# Nanobody swaps against a stress-response A/B barrel protein

The target was a stress-response A/B barrel domain-containing protein from Rhodospirillales.

Target sequence: MAKINHVVLFGWTAEATEHQKQACAEALAGLKAIIPGLLAYSGGDQNSPEAPGQGIDFGFVMTFTDAAARDAYLPHPDHQRVIREFIAPILRQVQVFDYALTD

Starting nanobody, numbered sequentially along its chain: QVQLVETGGGLVQAGGSLRLSCVASGGTGTPENLGWFRQAPGKERDFVAGIFSALPGTYYQDSVKGRFTISRDNAKNTVYLQMNSLKPEDTAVYYCKAGVKRPGSSSRLYEVWGRGTLVTVSS

All structures and changes in binding described here were predicted, and none was measured.

## CDR3 at target Arg92 and Gln93, with CDR1 and CDR2

The first mutant had proline in place of Arg102, asparagine in place of Ser107 and asparagine in place of Arg108, all in the binder's CDR3. Arg102 had no stable contact, Ser107 made a backbone hydrogen bond to target Gln93, and Arg108 lay against target Gly55, near Arg92. Computed binding went up, and this became the baseline. Asn108 rested on target Gln54 and hydrogen-bonded to Arg92, while Asn107 only grazed target Gln93 and Gln95. Relief of repulsion between the two arginines was a plausible reason, though no swap was isolated.

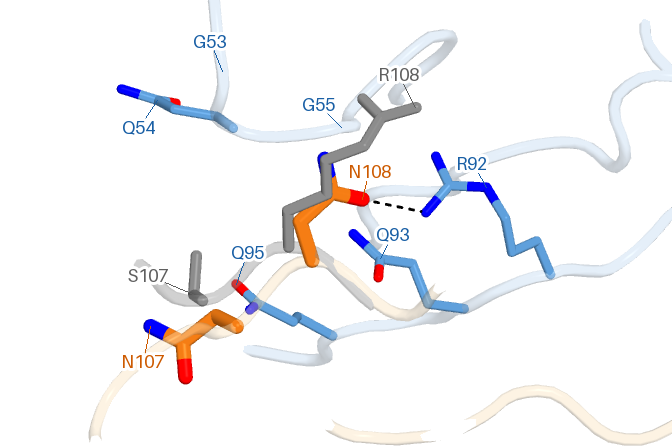
Asparagine in place of both Arg108 and Ser107, with old side chains gray, new ones orange, and target residues, including Gln54, Arg92 and Gln93, blue. Dashes in these pictures mark polar contacts in a single prediction; only those that persist from model to model count as bonds in the text.

Next came methionine in place of Phe52 and asparagine in place of Glu111. Phe52, in CDR2, sat against target Ala88 and Leu91. Glu111 touched target Thr13 and Arg92 and hydrogen-bonded to the Ala14 backbone, close to the like-charged Glu15. The pair was computed to be strongly unfavorable. No reliable binding geometry emerged, but losing an aromatic ring and shortening a hydrogen-bonding side chain may have outweighed any relief of repulsion.

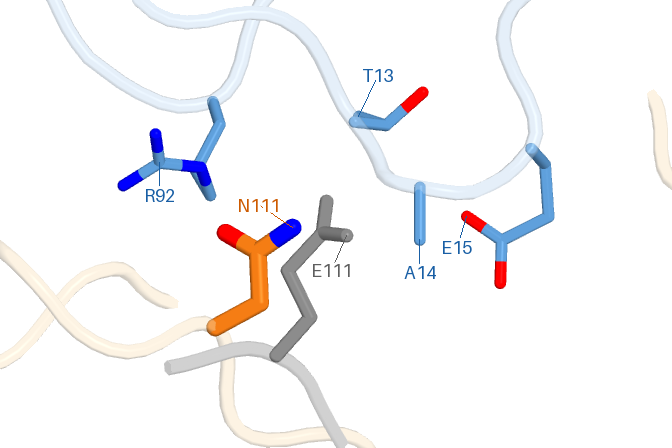
Asparagine in place of Glu111, beside target Thr13, Ala14, Glu15 and Arg92.

Phenylalanine was tried in place of Leu109, which leaned on target Gln93 and made backbone hydrogen bonds to Arg92 and Gln93. Computed binding stayed about level, and the swap was not kept. Phe109 preserved those contacts, and binder Asn107 gained hydrogen bonds to target Gln93 and Gln95. The site apparently accommodated a larger hydrophobic group without rewarding it.

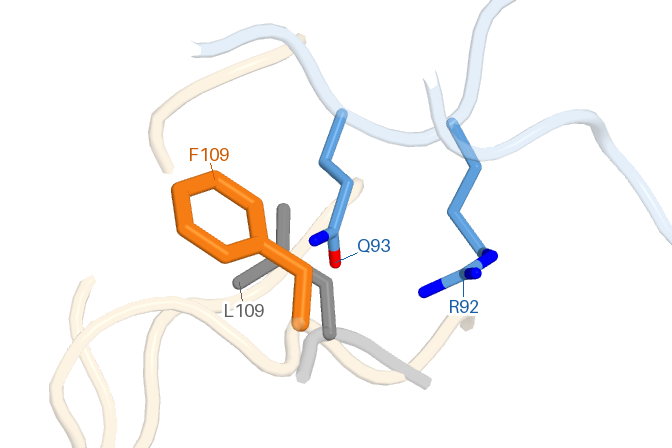
Phenylalanine in place of Leu109, with target Arg92 and Gln93.

Another mutant carried tyrosine in place of Asn108, the residue touching target Gln54 and hydrogen-bonding to Arg92. It was expected to be a weaker binder. Its position on the target was uncertain, so a poor fit of the bulky ring in a site that had held a small amide was only an inference.

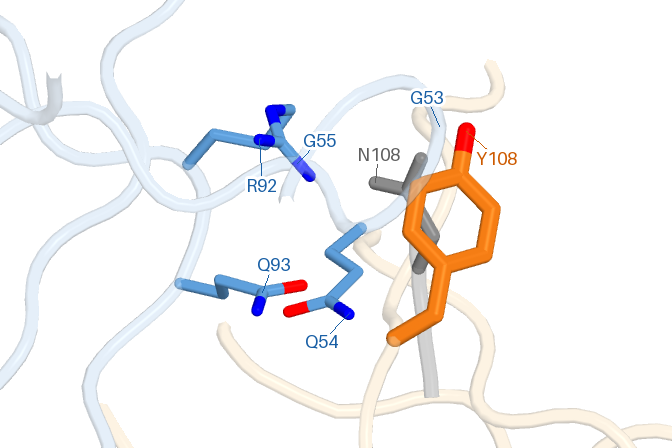
Tyrosine in place of Asn108, near target Gln54, Gly55 and Arg92.

Tyrosine in place of Asn108 was then combined with asparagine in place of Leu109. Between them, the old residues contacted target Gln54, Arg92 and Gln93. Computed binding went down sharply, and the complex could not be modelled with confidence. The drop exceeded that for tyrosine alone, suggesting that a short polar side chain was a poor substitute for leucine.

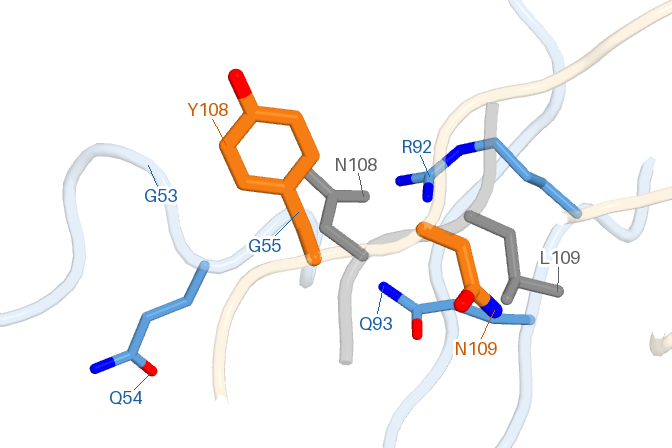
Tyrosine in place of Asn108 and asparagine in place of Leu109, with target Gln54, Arg92 and Gln93.

The following mutant had asparagine in place of Phe52, phenylalanine in place of Leu109 and histidine in place of Glu111. On the target, Phe52 had met Ala88 and Leu91, Leu109 had held Arg92 and Gln93, and Glu111 had reached Thr13, Ala14 and Arg92. The combination was expected to reduce affinity greatly, and it gave no dependable structure. Since Phe109 alone had been neutral, suspicion fell on the other two swaps.

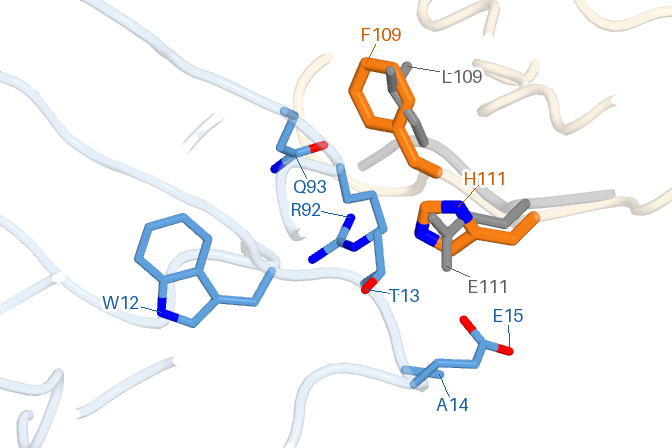
Histidine in place of Glu111 and phenylalanine in place of Leu109, overlaid on the baseline's pose near target Thr13, Glu15, Arg92 and Gln93.

Methionine in place of Leu34 was paired with tyrosine in place of Asn108. Leu34, in CDR1, had no consistent target contact, whereas Asn108 engaged target Gln54 and Arg92. This mutant was computed to be unfavorable. Tyr108 merely brushed target Arg92 and Gln93, although binder Asn107 picked up hydrogen bonds to target Gln93 and Gln95. The result resembled that for tyrosine alone, pointing to the lost Arg92 bond and saying little about methionine.

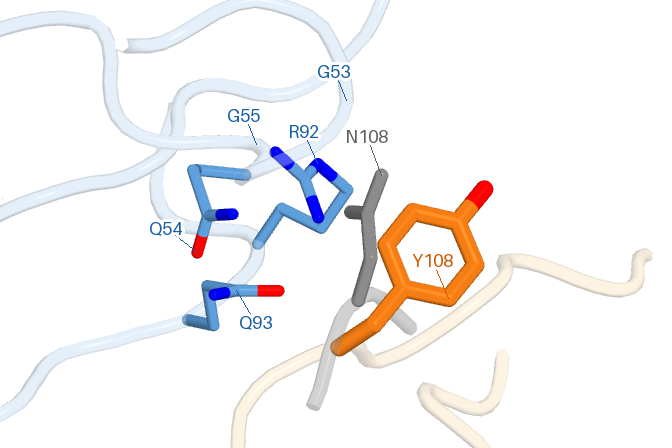
Tyrosine in place of Asn108, among target Gly53, Gln54, Gly55, Arg92 and Gln93.

Serine went in place of Leu109, whose contacts were with target Arg92 and Gln93. The swap was expected to reduce affinity, and the binder's placement became doubtful. Serine can make the same backbone bonds as leucine, so the likely loss was the nonpolar bulk that covered Gln93 and perhaps shielded those bonds from water.

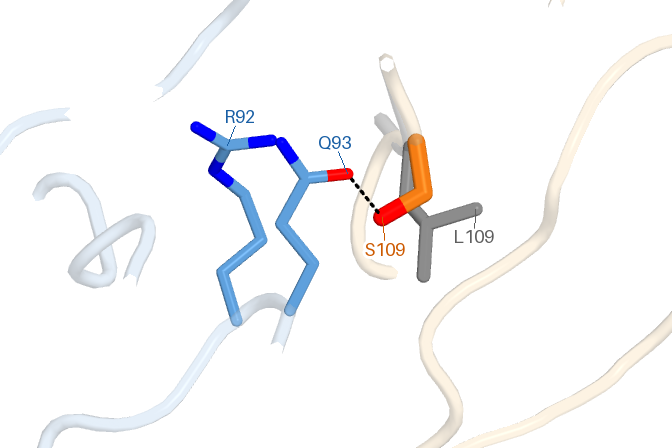
Serine in place of Leu109, next to target Arg92 and Gln93.

Phenylalanine in place of Asn33 came with aspartate in place of Glu111. The old residues hydrogen-bonded to the target backbone, Asn33 at Arg92 and Glu111 at Ala14. This was expected to be a much weaker binder, and no trustworthy contacts could be read from its model. Either swap could have been responsible, since a phenyl ring cannot replace an amide's hydrogen bond, and aspartate keeps glutamate's charge with less reach.

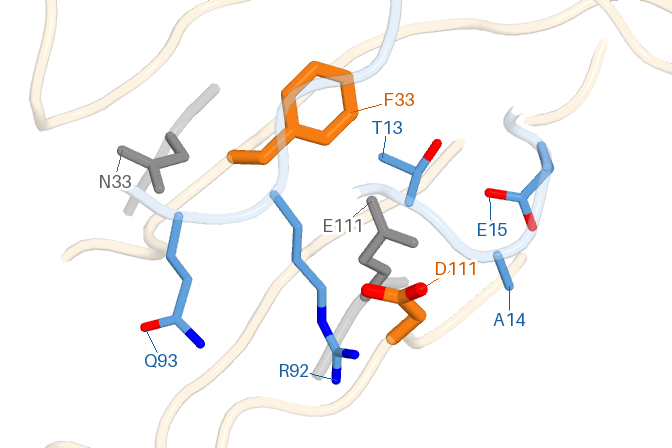
Aspartate in place of Glu111 and phenylalanine in place of Asn33, with target Thr13, Ala14, Glu15 and Arg92.

Three swaps came together: tyrosine in place of Phe52, serine in place of Asn108 and alanine in place of Leu109. Phe52 had covered target Ala88 and Leu91, and the CDR3 pair had met target Gln54, Arg92 and Gln93. Computed binding went far down, with no well-defined arrangement of the chains. Trimming Leu109 was a plausible contributor, given the result with serine there, but the effects could not be separated.

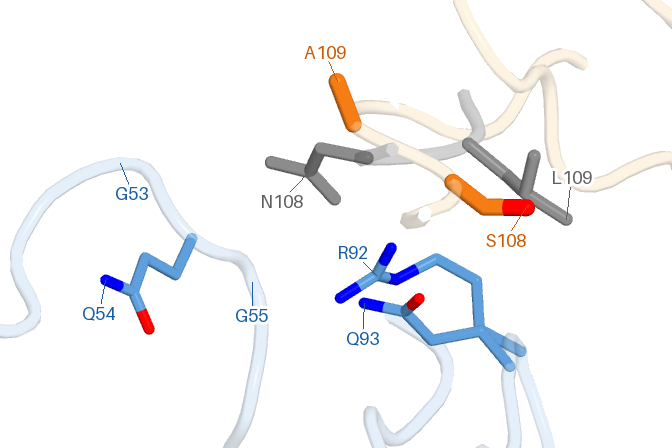
Serine in place of Asn108 and alanine in place of Leu109, near target Gln54, Arg92 and Gln93.

## CDR3 facing target Glu15, Gly55 and Arg92

The next mutant had serine in place of Gly99, which lacked a stable contact, and glutamate in place of Asn108, which touched target Gln54 and Arg92. It was expected to be a stronger binder and became the baseline. Ser99 hydrogen-bonded to the backbone of target Arg92, and Glu108 lay against target Gly55. Binder Lys97 also gained a salt bridge with target Glu15, and Asn107 a backbone bond to target Gln93. The added hydroxyl may have anchored the loop, and a negative charge may have suited the surroundings of Arg92, although Glu108 formed no salt bridge.

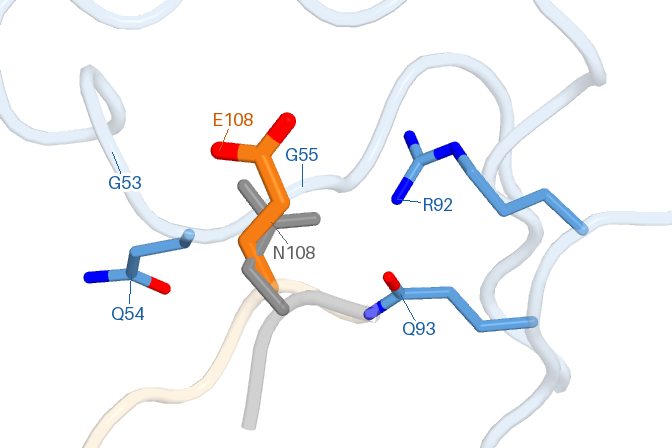
Glutamate in place of Asn108, with target Gln54, Gly55 and Arg92.

Proline was put in place of Lys97, which touched target Thr13 and paired with Glu15. The swap was computed to be highly unfavorable and left the binding mode unresolved. Proline cannot form that salt bridge, and its ring may also have distorted the strand leading into the loop.

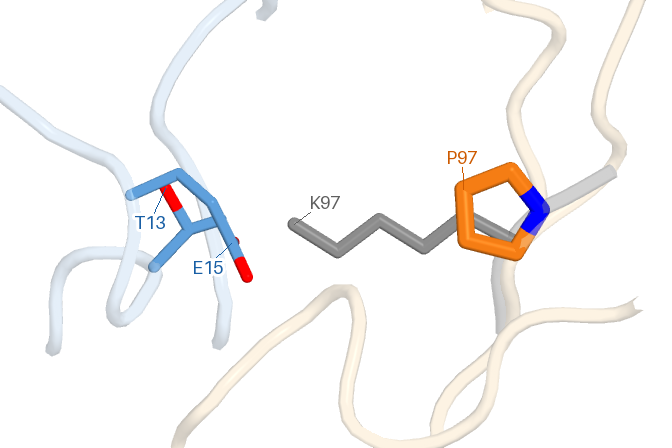
Proline in place of Lys97, superimposed on the baseline's pose beside target Thr13 and Glu15.

One mutant combined isoleucine in place of Asn33, glutamine in place of Asn107 and lysine in place of Glu108. The old residues had contacted target Arg92, Gln93 and Gly55, respectively. Computed binding went down. Ile33 and Gln107 made no lasting contacts, and Lys108 only skimmed target Gly53 and Gly55. Binder Leu55 reached target Val94, but the hydrogen bonds from Ser99 and Leu109 to the target's Arg92–Gln93 segment disappeared. Losing the Asn33 amide or restoring a positive charge near Arg92 could have loosened the whole network.

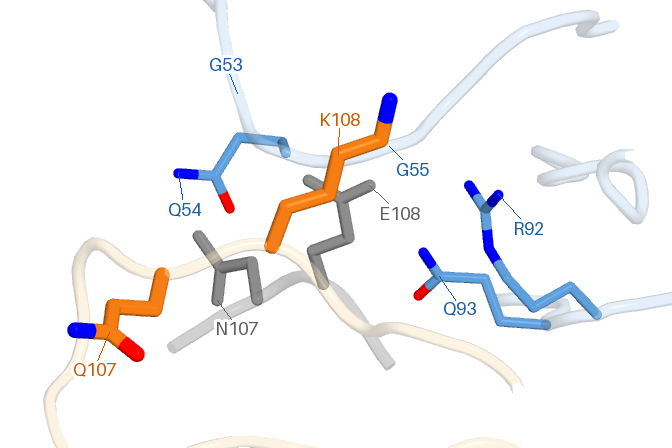
Lysine in place of Glu108 and glutamine in place of Asn107, near target Gly53, Gly55, Arg92 and Gln93.

Proline was also tried in place of Ser99, a hydrogen-bond partner of the target's Arg92 backbone. It was expected to reduce affinity severely. The model offered no convincing complex, though loss of the hydroxyl and strain on the binder's backbone were both reasonable explanations.

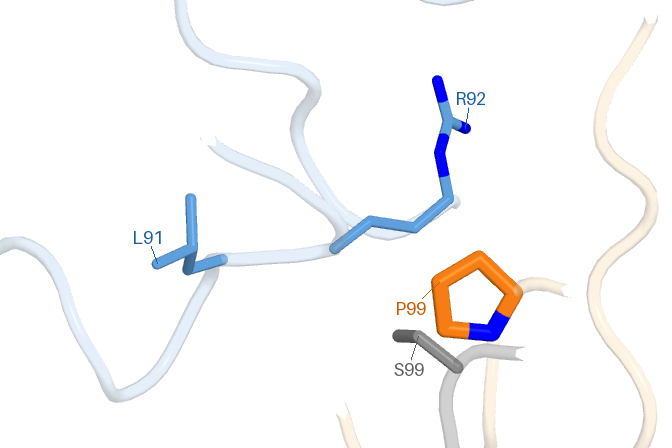
Proline in place of Ser99, beside target Leu91 and Arg92.

## CDR2 near target Ile83 to Leu91, and positions behind the interface

Tyrosine went in place of Phe52, whose ring rested on target Ala88 and Leu91. Affinity was expected to be essentially unchanged, so the baseline kept phenylalanine. Tyr52 retained both contacts and added a hydrogen bond to the Ala88 backbone. That bond may only have repaid the cost of taking the hydroxyl out of water.

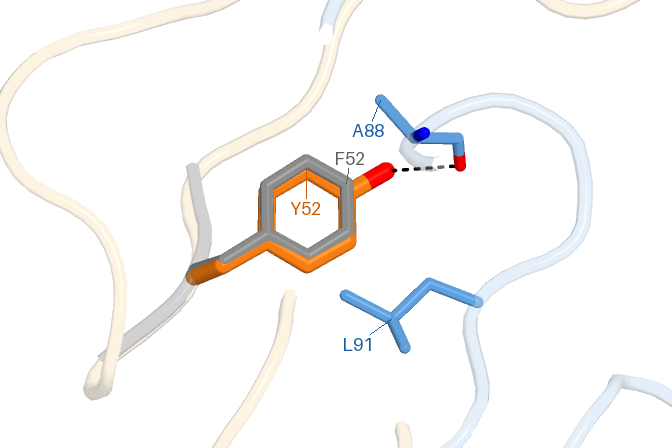
Tyrosine in place of Phe52, with target Ala88 and Leu91.

Alanine in place of Thr58 and glycine in place of Ser105 changed a CDR2 and a CDR3 residue, neither in regular contact with the target. The pair was computed to be favorable and was carried forward. The new residues made no stable contacts either, so the interface did not explain the gain.

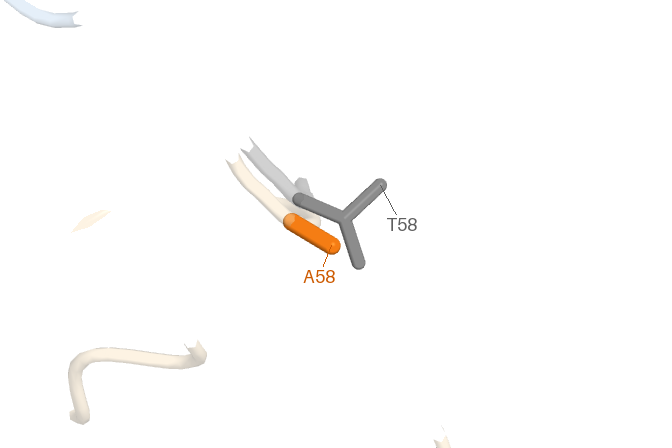
Alanine in place of Thr58, with no target residue near enough to draw.

Leucine in place of Phe52 was joined by phenylalanine in place of Tyr59. Phe52 touched target Ala88 and Leu91, while Tyr59 lay across target Ile83, Arg84 and Ala88 and hydrogen-bonded to Gln80. The mutant was expected to be a weaker binder. Leu52 kept both partners, but Phe59 lost Gln80 and Ala88. Binder Ala54, Leu55 and Lys97 gained contacts with target Val94, Ile83 and Leu91, respectively, while binder Lys97 and Trp113 let go of target Glu15. The binder seemed to have shifted, gaining less than it gave up, though neither swap could be singled out.

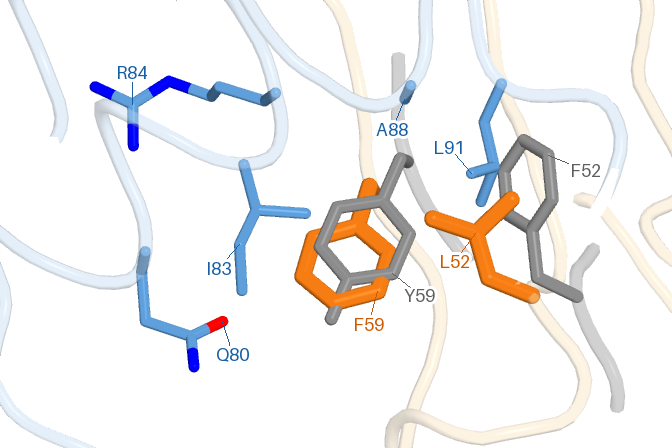
Phenylalanine in place of Tyr59 and leucine in place of Phe52, with target Gln80, Ile83, Arg84, Ala88 and Leu91.

Methionine in place of Leu34, a residue without a persistent target contact, was now tested alone. It was expected to enhance affinity and entered the baseline. Met34 likewise had no direct partner, leaving the gain unexplained by contacts, although this position usually faces the nanobody core and might influence how the loops sit. Its earlier pairing with Tyr108 may have hidden a benefit, but the baseline had also changed since then.

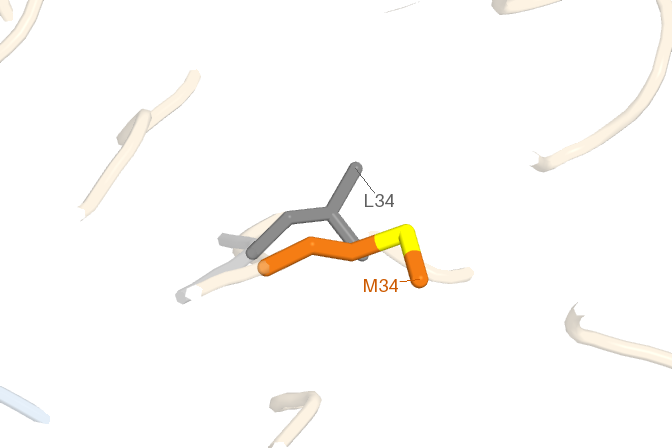
Methionine in place of Leu34, with no target residue close enough to show.

Threonine was put in place of binder Leu55, which only lightly touched target Ile83 and Leu91. Computed binding went down steeply. Thr55 held no stable contact, and binder Tyr59 no longer rested on target Ala88. These small changes did not fully explain so large a drop, but leucine may have supported the neighboring hydrophobic contacts in a way that the smaller, polar threonine could not.

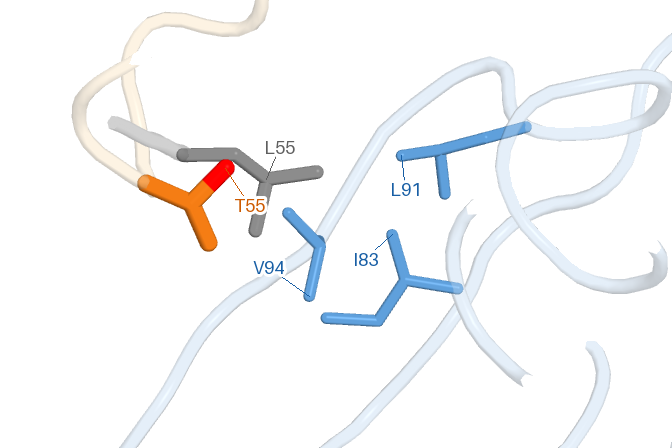
Threonine in place of Leu55, near target Ile83, Leu91 and Val94.

## The interface as a whole

The best design overall was the baseline reached with methionine in place of Leu34. It also carried Ala58, Ser99, Pro102, Gly105, Asn107 and Glu108. It was expected to be a much stronger binder than the starting nanobody, and its interface was predicted with moderate confidence.

Final sequence: QVQLVETGGGLVQAGGSLRLSCVASGGTGTPENMGWFRQAPGKERDFVAGIFSALPGAYYQDSVKGRFTISRDNAKNTVYLQMNSLKPEDTAVYYCKASVKPPGGSNELYEVWGRGTLVTVSS

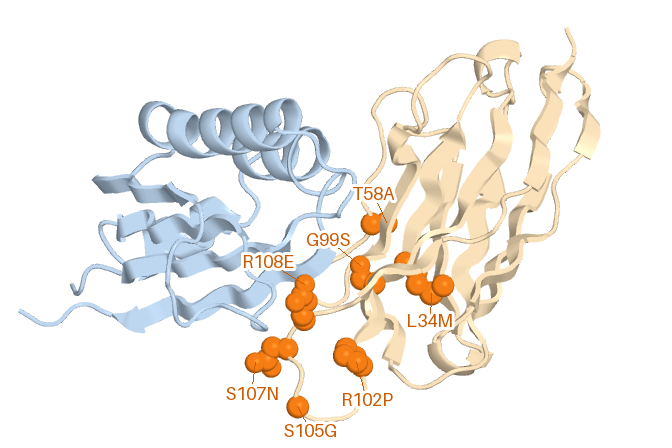
The whole final complex, with the target pale blue, the binder pale orange and the side chains that differ from the start as orange spheres.

The predictions favored a binder that held target Arg92 and Gln93 through hydrogen bonds involving the backbone. These came from small polar side chains at binder positions 33 and 99 and from the main chain at 107 and 109. Position 109 also called for a sizable hydrophobic side chain, leucine or phenylalanine. At 108, asparagine and glutamate appeared in improved designs, while tyrosine was unfavorable and positive charge was suspect.

On one side of that segment, the models favored an aromatic ring at binder position 52 against target Ala88 and Leu91, Tyr59 across target Ile83, Arg84 and Ala88, and Leu55 nearby. Framework Phe47, never varied, covered target Ala88 and Pro89. On the other side, the target's Thr13–Glu15 loop was met by the positive charge of binder Lys97, the long reach of Glu111 and the ring of Trp113.

The predictions argued against proline at binder positions 97 or 99 and small polar residues at 55 or 109. Replacing Asn33 or Glu111, or removing the ring at 52, also fared poorly, though only in mutants with several swaps. Extra hydrogen bonds did not always raise computed binding, whereas some swaps without any direct target contact did.